The target was the bacterial HTH-type transcriptional regulator RipA.

Target sequence: MFGKSEDRADYQETPGPMAAMARDLPDGHVIPAHEHRRAQLIYGTSGAIVVTTPDGSWVVPRHRAVWVPRGVRHAMRTCGAVTLRTLYIDQDARIGLPVRCTVIAVSALLKELIEAATRVPVHYDPFGRDGKVMSLLLDELRPSAVPALHLPMPDDPDLAQICEEIVKAPHENRTLDEWAARCYLSRRTLARRFRDATGYSLGKWRQQALLLAAVQMLAEGRSVSTIAAELGYDSPSAFTAMFTRALGVPPSRYFQN

Starting minibinder sequence: MTEEERRFAEAVAIAFKAARDPEDRTRNALLRYARHYVLHPEAADEHPDVFQNFLENALRYLEEHPEMKALVEKAYRELA

Backbone model:
Amino acid sequence: MFGKSEDRADYQETPGPMAAMARDLPDGHVIPAHEHRRAQLIYGTSGAIVVTTPDGSWVVPRHRAVWVPRGVRHAMRTCGAVTLRTLYIDQDARIGLPVRCTVIAVSALLKELIEAATRVPVHYDPFGRDGKVMSLLLDELRPSAVPALHLPMPDDPDLAQICEEIVKAPHENRTLDEWAARCYLSRRTLARRFRDATGYSLGKWRQQALLLAAVQMLAEGRSVSTIAAELGYDSPSAFTAMFTRALGVPPSRYFQN
Amino acid sequence: MTEEERRFAEAVAIAFKAARDPEDRTRNALLRYARHYVLHPEAADEHPDVFQNFLENALRYLEEHPEMKALVEKAYRELA
């Protein structure tokens, strides 16, 4: 008989190199910031999970997972009800596991391996069927070629303040010149520092923040027309075009299986 | 778990740590489980089929890798 804990502490020191935990979480559930020695693969089969680290925020829909390397402090919040399927993995379980937070593509095979892994007991036989499931799962962990929704957060306090203000009011569209003036920087210096710190232009970063807000509203069941209006788009079609170009699917299908 | 089985698991842990090969998943699994049984000997009694499979796979690996067998035998003698 295999019963498995919903306490992450029970998955940190297991005989094999990894263990999988399943939890069903309601909308708006918060898992406070914490850290642990094992890396974590965060995946949900429904809804979305917002993962927050010192380096920024990630939105994890059902077609993606987020890798959090060993020792990285992170918090989680659900958007919509989430069927969490997560793995705790020794960072040295496979050569080349990511050393930074990254998005993992979840193929149909990997999805089924994750589901199977949640039924594997923590004391599994590494030379039997369960061991083969876990070993193949490790081999299927690959960085995604298509970037997930990510809001990198800079270390620089002035840049972090810009990012925080954008997140609080993403519909407000200050120009680069306006931000530069507030930071006592030239436009050129701000643009360079922002790109170096985040990998995005300020305009692109703001677009990511708009997309995060949109995904949260979609998970709450808000209509596309309401979302477009609240985010400052002139029409639902303008919002849909931006969303589809950025995320590869229209908003109405973002949470579809 | 007998005292002979515990000593064997400890010998495997010592030898396989000293000659670790990151690309050999069988060796790495044997090392991990040997360490587990050293730290938690009750696990062998709680899940005796898993422990028995560990012993069988360790012995098979050693027959296939004489250099590792020699290291385990050396460690086993030194634990006496």
């Amino acid at each position: 008989m295999f019963g498995k804990s919903e306490d992450r502490a029970d998955y940190q020191e297991t005989p094999g190199p990894m263990a999988a935990m399943a939890r069903d979480l309601p909308d708006g559930h918060v898992i406070p910031a914490h850290e642990h020695r094992r890396a974590q693969l965060i995946y949900g089969t429904s809804g979305a999970i917002v993962v927050t680290t010192p380096d920024g925020s990630w939105v994890v829909p059902r077609h993606r997972a987020v890798w959090v390397p060993r020792g990285v402090r992170h918090a989680m919040r659900t958007c919509g009800a989430v069927t969490l399927r997560t793995l705790y993995i020794d960072q040295d379980a496979r050569i080349g596991l990511p050393v930074r937070c990254t998005v993992i593509a979840v193929s149909a095979l990997l999805k089924e391996l994750i589901e199977a892994a949640t039924r594997v007991p923590v004391h599994y036989d590494p030379f039997g069927r369960d061991g083969k499931v876990m070993s193949l799962l490790l081999d299927e962990l690959r960085p995604s070629a298509v970037p997930a929704l990510h809001l990198p957060m800079p270390d620089d306090p002035d840049l972090a303040q810009i990012c925080e203000e954008i997140v609080k009011a993403p519909h407000e569209n200050r120009t680069l010149d306006e931000w530069a003036a507030r930071c006592y920087l030239s436009r050129r210096t701000l643009a360079r520092r922002f790109r170096d710190a985040t990998g995005y232009s300020l305009g692109k970063w703001r677009q990511q923040a708009l997309l995060l807000a949109a995904v949260q509203m979609l998970a709450e069941g808000r209509s596309v027309s309401t979302i477009a209006a609240e985010l400052g788009y002139d029409s639902p079609s303008a919002f849909t075009a931006m969303f589809t170009r950025a995320l590869g699917v229209p908003p109405s299908r973002y949470f579809q299986n | 778990m007998t005292e002979e089985e515990r000593r064997f698991a400890e010998a495997v842990a010592i030898a396989f740590k000293a000659a670790r090969d990151p690309e050999d998943r069988t060796r790495n699994a044997l090392l991990r489980y040997a360490r587990h049984y050293v730290l938690h000997p009750e696990a062998a009694d709680e899940h005796p089929d898993v422990f028995q499979n560990f012993l069988e796979n360790a012995l098979r690996y050693l027959e296939e890798h004489p250099e590792m067998k020699a290291l385990v035998e050396k460690a086993y003698r030194e634990l006496a």

Every structure and every verdict on binding came from computational prediction, not from measurement.

Trial 1 changed the binder's R to I at position 25 and R to V at position 32, and was computed to be unfavorable. In the starting design, these helix 2 arginines paired with target aspartates: R25 with D139, and R32 with D90 and D92. R25 also hydrogen-bonded to target S135. Neither hydrophobic replacement could supply those side-chain bonds, and no reliable binding mode emerged. The starting design remained the incumbent.

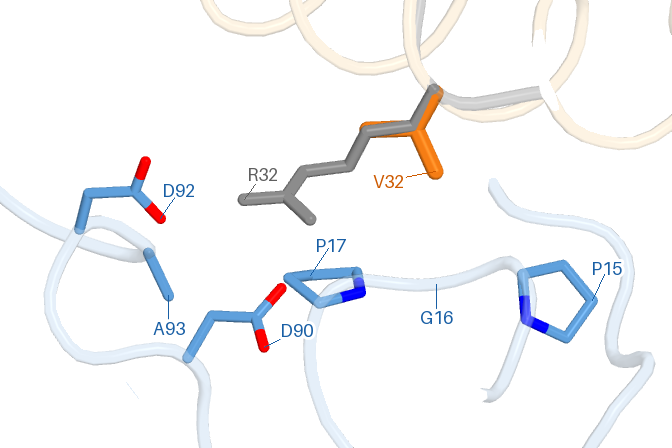
R to V at position 32, overlaid on the earlier pose, with the old side chain gray, the new one orange and target residues including P17, D90 and D92 blue. Each close-up shows one of several predicted models, with close polar atoms joined by dashes; the discussion ignores those that don't recur across predictions.

In trial 2, R to L at position 32 with Y to N at position 33 was computed to be strongly unfavorable. Y33 had rested against target P15, G16 and P126 and hydrogen-bonded to the Y124 backbone. Its ring and the neighboring positive charge disappeared together, so either loss could explain why the variant had no dependable placement.

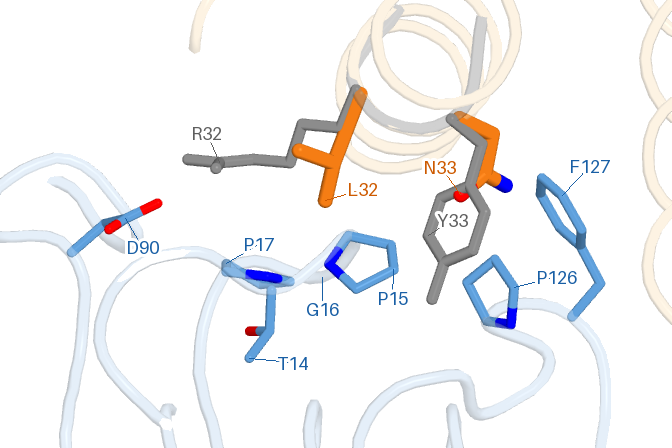
R to L at position 32 and Y to N at position 33, overlaid on the earlier pose near target P15, D90 and P126.

Trial 3, N to D at position 53 in helix 4, was computed to be strongly unfavorable. N53 had hydrogen-bonded to target D125. The variant's pose was uncertain, but setting one carboxylate beside another probably caused repulsion.

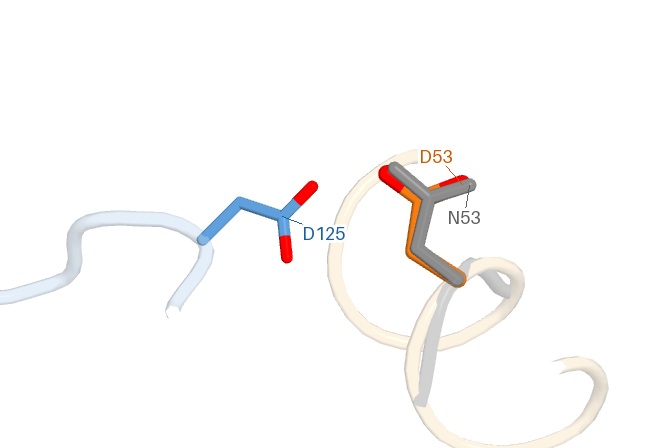
N to D at position 53, overlaid on the earlier pose beside target D125.

Trial 4 combined H to Y at position 40 with N to R at position 53 and was computed to be favorable. R53 replaced the hydrogen bond to target D125 with a salt bridge, while Y40, at a previously unengaged loop position, grazed target E13. Binder H36 and V50 also gained packing on target H123 and Y124, respectively. Complementing the charge of D125 plausibly helped, although neither substitution was tested alone. Both entered the incumbent.

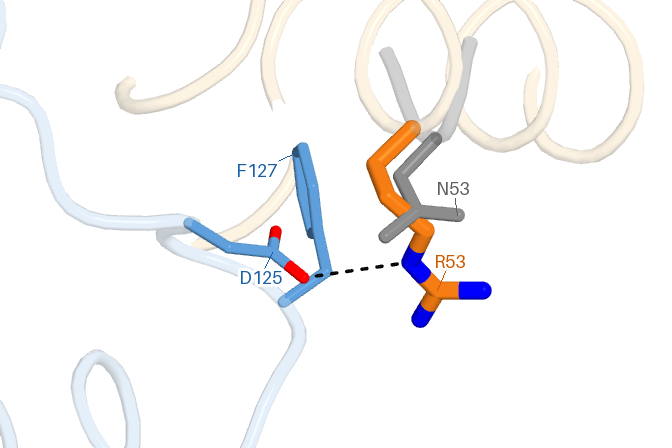
N to R at position 53, with target D125 and F127.

For trial 5, Y to I at position 33 was computed to be strongly unfavorable. No trustworthy complex was obtained. The shorter, branched isoleucine lacked a hydroxyl for the target's Y124 backbone and probably fitted less well against P15, G16 and P126.

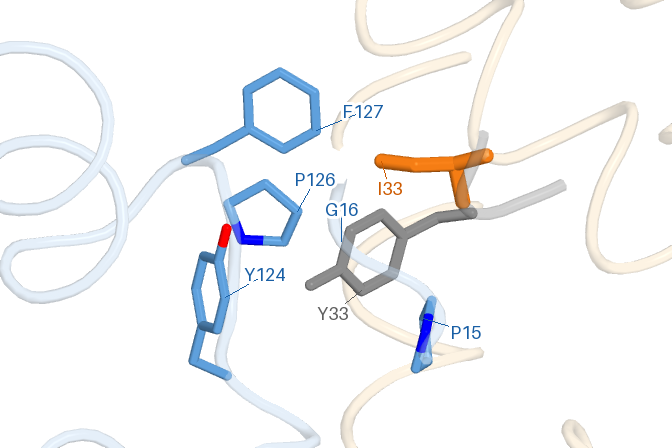
Y to I at position 33, with target P15, G16, Y124 and P126.

Trial 6 substituted N to D at position 57, a change computed to be highly unfavorable. This helix 4 asparagine had lain against target F127. The variant could not be placed with confidence; a negative charge may have been poorly tolerated beside that ring and the nearby target D125.

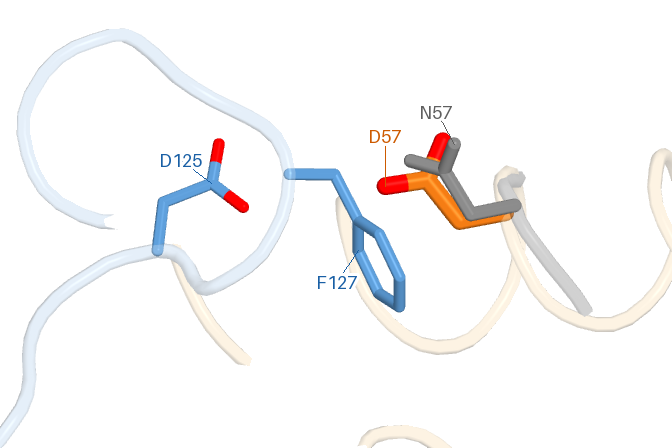
N to D at position 57, with target D125 and F127.

In trial 7, E to M at position 23 and R to L at position 32 were together computed to be strongly unfavorable. Loop residue E23 had contacted target I95, and R32 had bridged target D90 and D92. Losing those salt bridges was a plausible cause, but the paired substitutions and an unresolved pose left the methionine's role open.

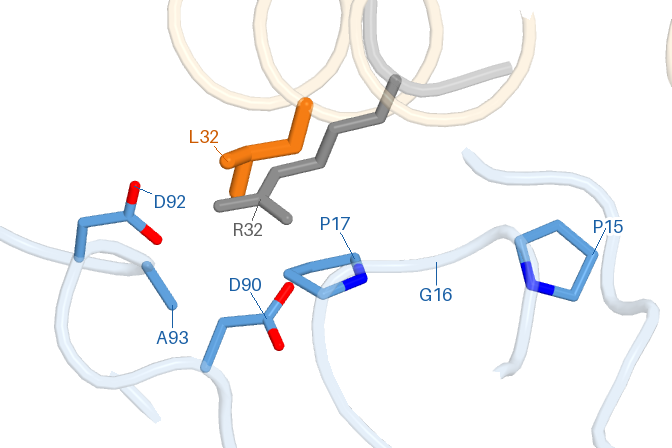
R to L at position 32, with target P17, D90 and D92.

Trial 8, Y to T at position 33, was computed to be strongly unfavorable. The binding geometry became uncertain. Threonine retained a hydroxyl, but was presumably too short to reach the target's Y124 backbone or cover P15 and P126 as tyrosine had.

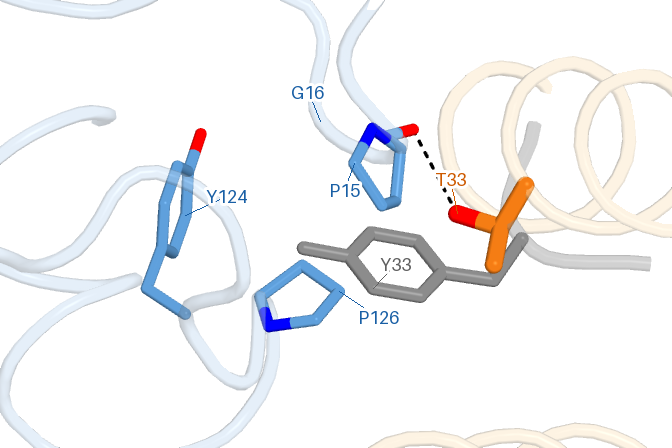
Y to T at position 33, with target P15, G16, Y124 and P126.

The substitution in trial 9, R to K at position 32, was computed to be highly unfavorable. Lysine kept the salt bridge to target D90 but lost the one to D92, moved from P17 toward P15 and G16, and approached the target's positively charged R38. Binder A29, H36 and V50 also lost contacts. Positive charge alone appeared insufficient, perhaps because spanning both aspartates required arginine's broad guanidinium group.

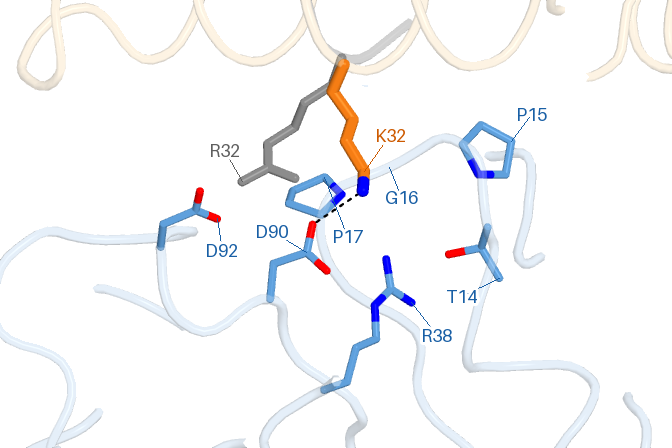
R to K at position 32, with target P15, G16, R38, D90 and D92.

Trial 10 introduced L to K at position 39 and was computed to be favorable. The helix 2 leucine had made no consistent target contact, whereas lysine formed a salt bridge with target E13. This new charge pair likely accounted for the gain, and K39 was carried forward.

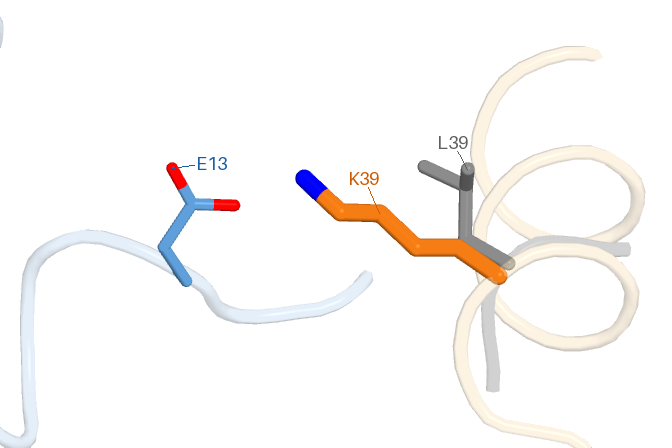
L to K at position 39, with target E13.

Trial 11 paired A to E at position 18 with H to R at position 36; the result was computed to be strongly unfavorable. A18 in helix 1 had no stable target contact, while H36 in helix 2 had nestled against target T14, P15 and H123. A long arginine may have suited that site less than a compact ring, but no reliable pose emerged and the two effects could not be separated.

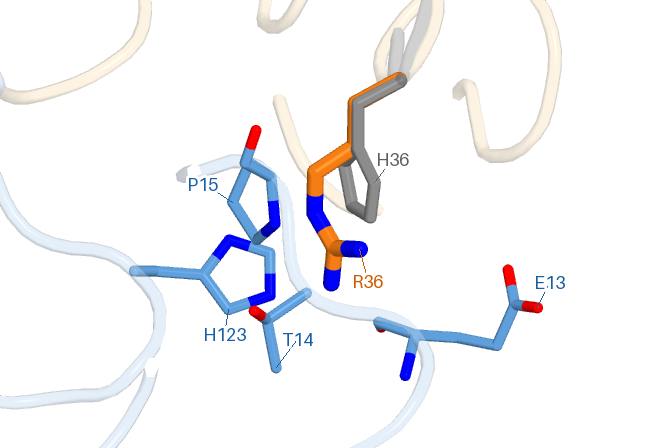
H to R at position 36, overlaid on the earlier pose near target T14, P15 and H123.

In trial 12, Y to F at position 33 was computed to be strongly unfavorable. Phenylalanine preserved the packing on target P15, G16 and P126 but lost the hydrogen bond to the Y124 backbone, and binder V50 also lost contact with Y124. Since only a hydroxyl had been removed, that bond appeared central to the tyrosine's value.

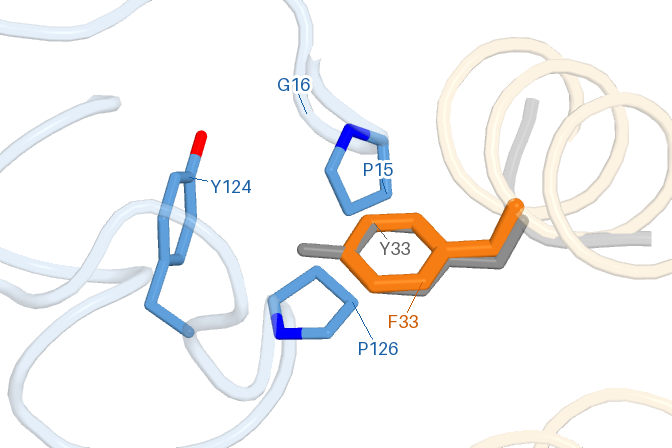
Y to F at position 33, with target P15, G16, Y124 and P126.

Trial 13, E to Q at position 23, was computed to be roughly neutral. Both side chains only brushed target I95, suggesting that charge mattered little at this loop position. The incumbent kept E23.

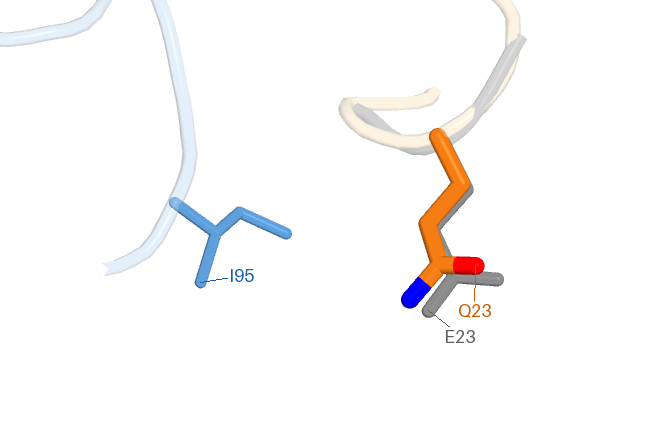
E to Q at position 23, with target I95.

With R to F at position 32, trial 14 was computed to be unfavorable. The ring lay against target G16, P17, D90, D92 and A93, and binder R20 and N28 gained hydrogen bonds to the backbones of D92 and A93, respectively. These additions apparently did not offset the lost salt bridges to D90 and D92 and the lost contact between binder V50 and target Y124.

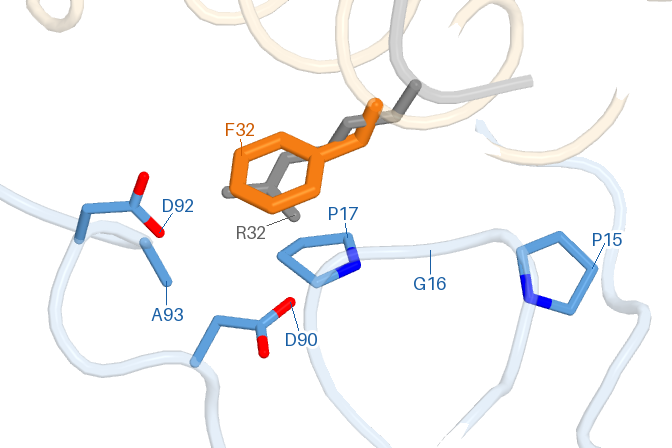
R to F at position 32, with target G16, P17, D90, D92 and A93.

Trial 15 combined Y to F at position 33 with H to Y at position 47, a pairing computed to be highly unfavorable. In its loop, Y47 contacted target H123 as the histidine had. F33 again lacked the bond to the target's Y124 backbone, and binder H36 lost contact with target T14. Given trial 12, the missing hydroxyl at position 33 could have sufficed to explain the result.

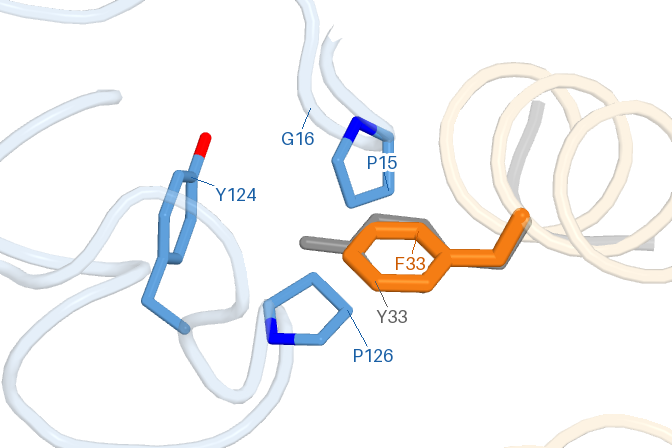
Y to F at position 33, with target P15, G16, Y124 and P126.

In trial 16, A to H at position 43 was computed to be favorable. The helix 3 alanine had scarcely reached target H123, whereas the larger histidine packed against it, probably improving the local fit. H43 joined the incumbent.

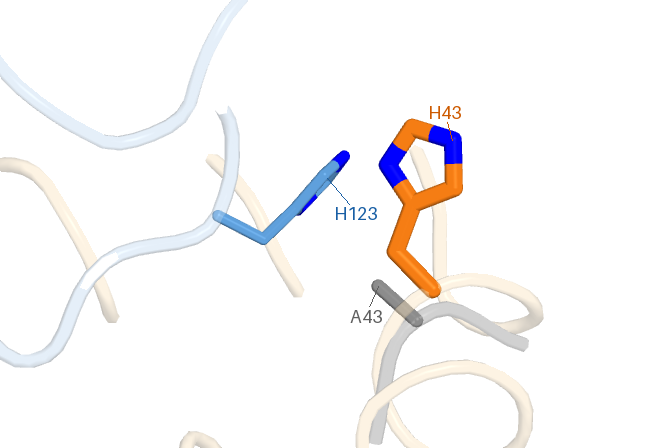
A to H at position 43, with target H123.

The best design thus carried H to Y at position 40, N to R at position 53, L to K at position 39 and A to H at position 43. It was computed to be far more favorable than the start, with a confidently predicted interface.

Final minibinder sequence: MTEEERRFAEAVAIAFKAARDPEDRTRNALLRYARHYVKYPEHADEHPDVFQRFLENALRYLEEHPEMKALVEKAYRELA

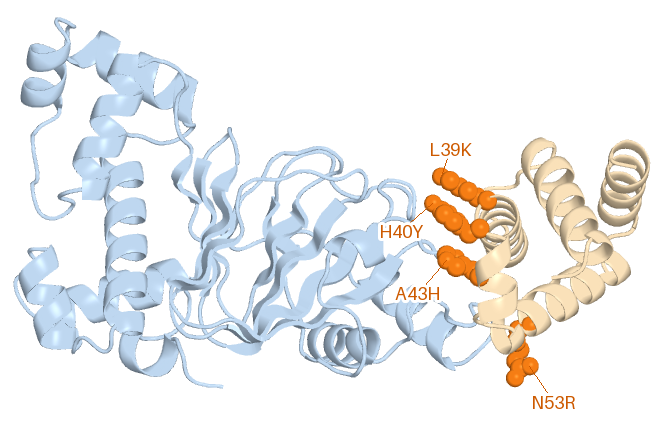
The final complex, with the target pale blue, the binder pale orange and side chains differing from the start as orange spheres.

Overall, the predictions favored a binder anchored by two helix 2 residues: arginine at position 32, bridging target D90 and D92, and tyrosine at position 33, with its ring against target P15, G16 and P126 and its hydroxyl at the Y124 backbone. Around these, they favored positive side chains facing the target's acidic loop residues, with K39 at E13 and, less certainly, R53 at D125. R25 paired with target D139, although its contribution was never isolated.

Packing completed the preferred interface: binder H36 on target T14 and P15, Y40 on E13, H43 and H47 on H123, V50 on Y124, and the uncharged A29, L30 and N57 on F127. The predictions argued against aspartate at positions 53 and 57, and against every replacement tried at the two anchors, even ones as conservative as lysine for R32 or phenylalanine for Y33.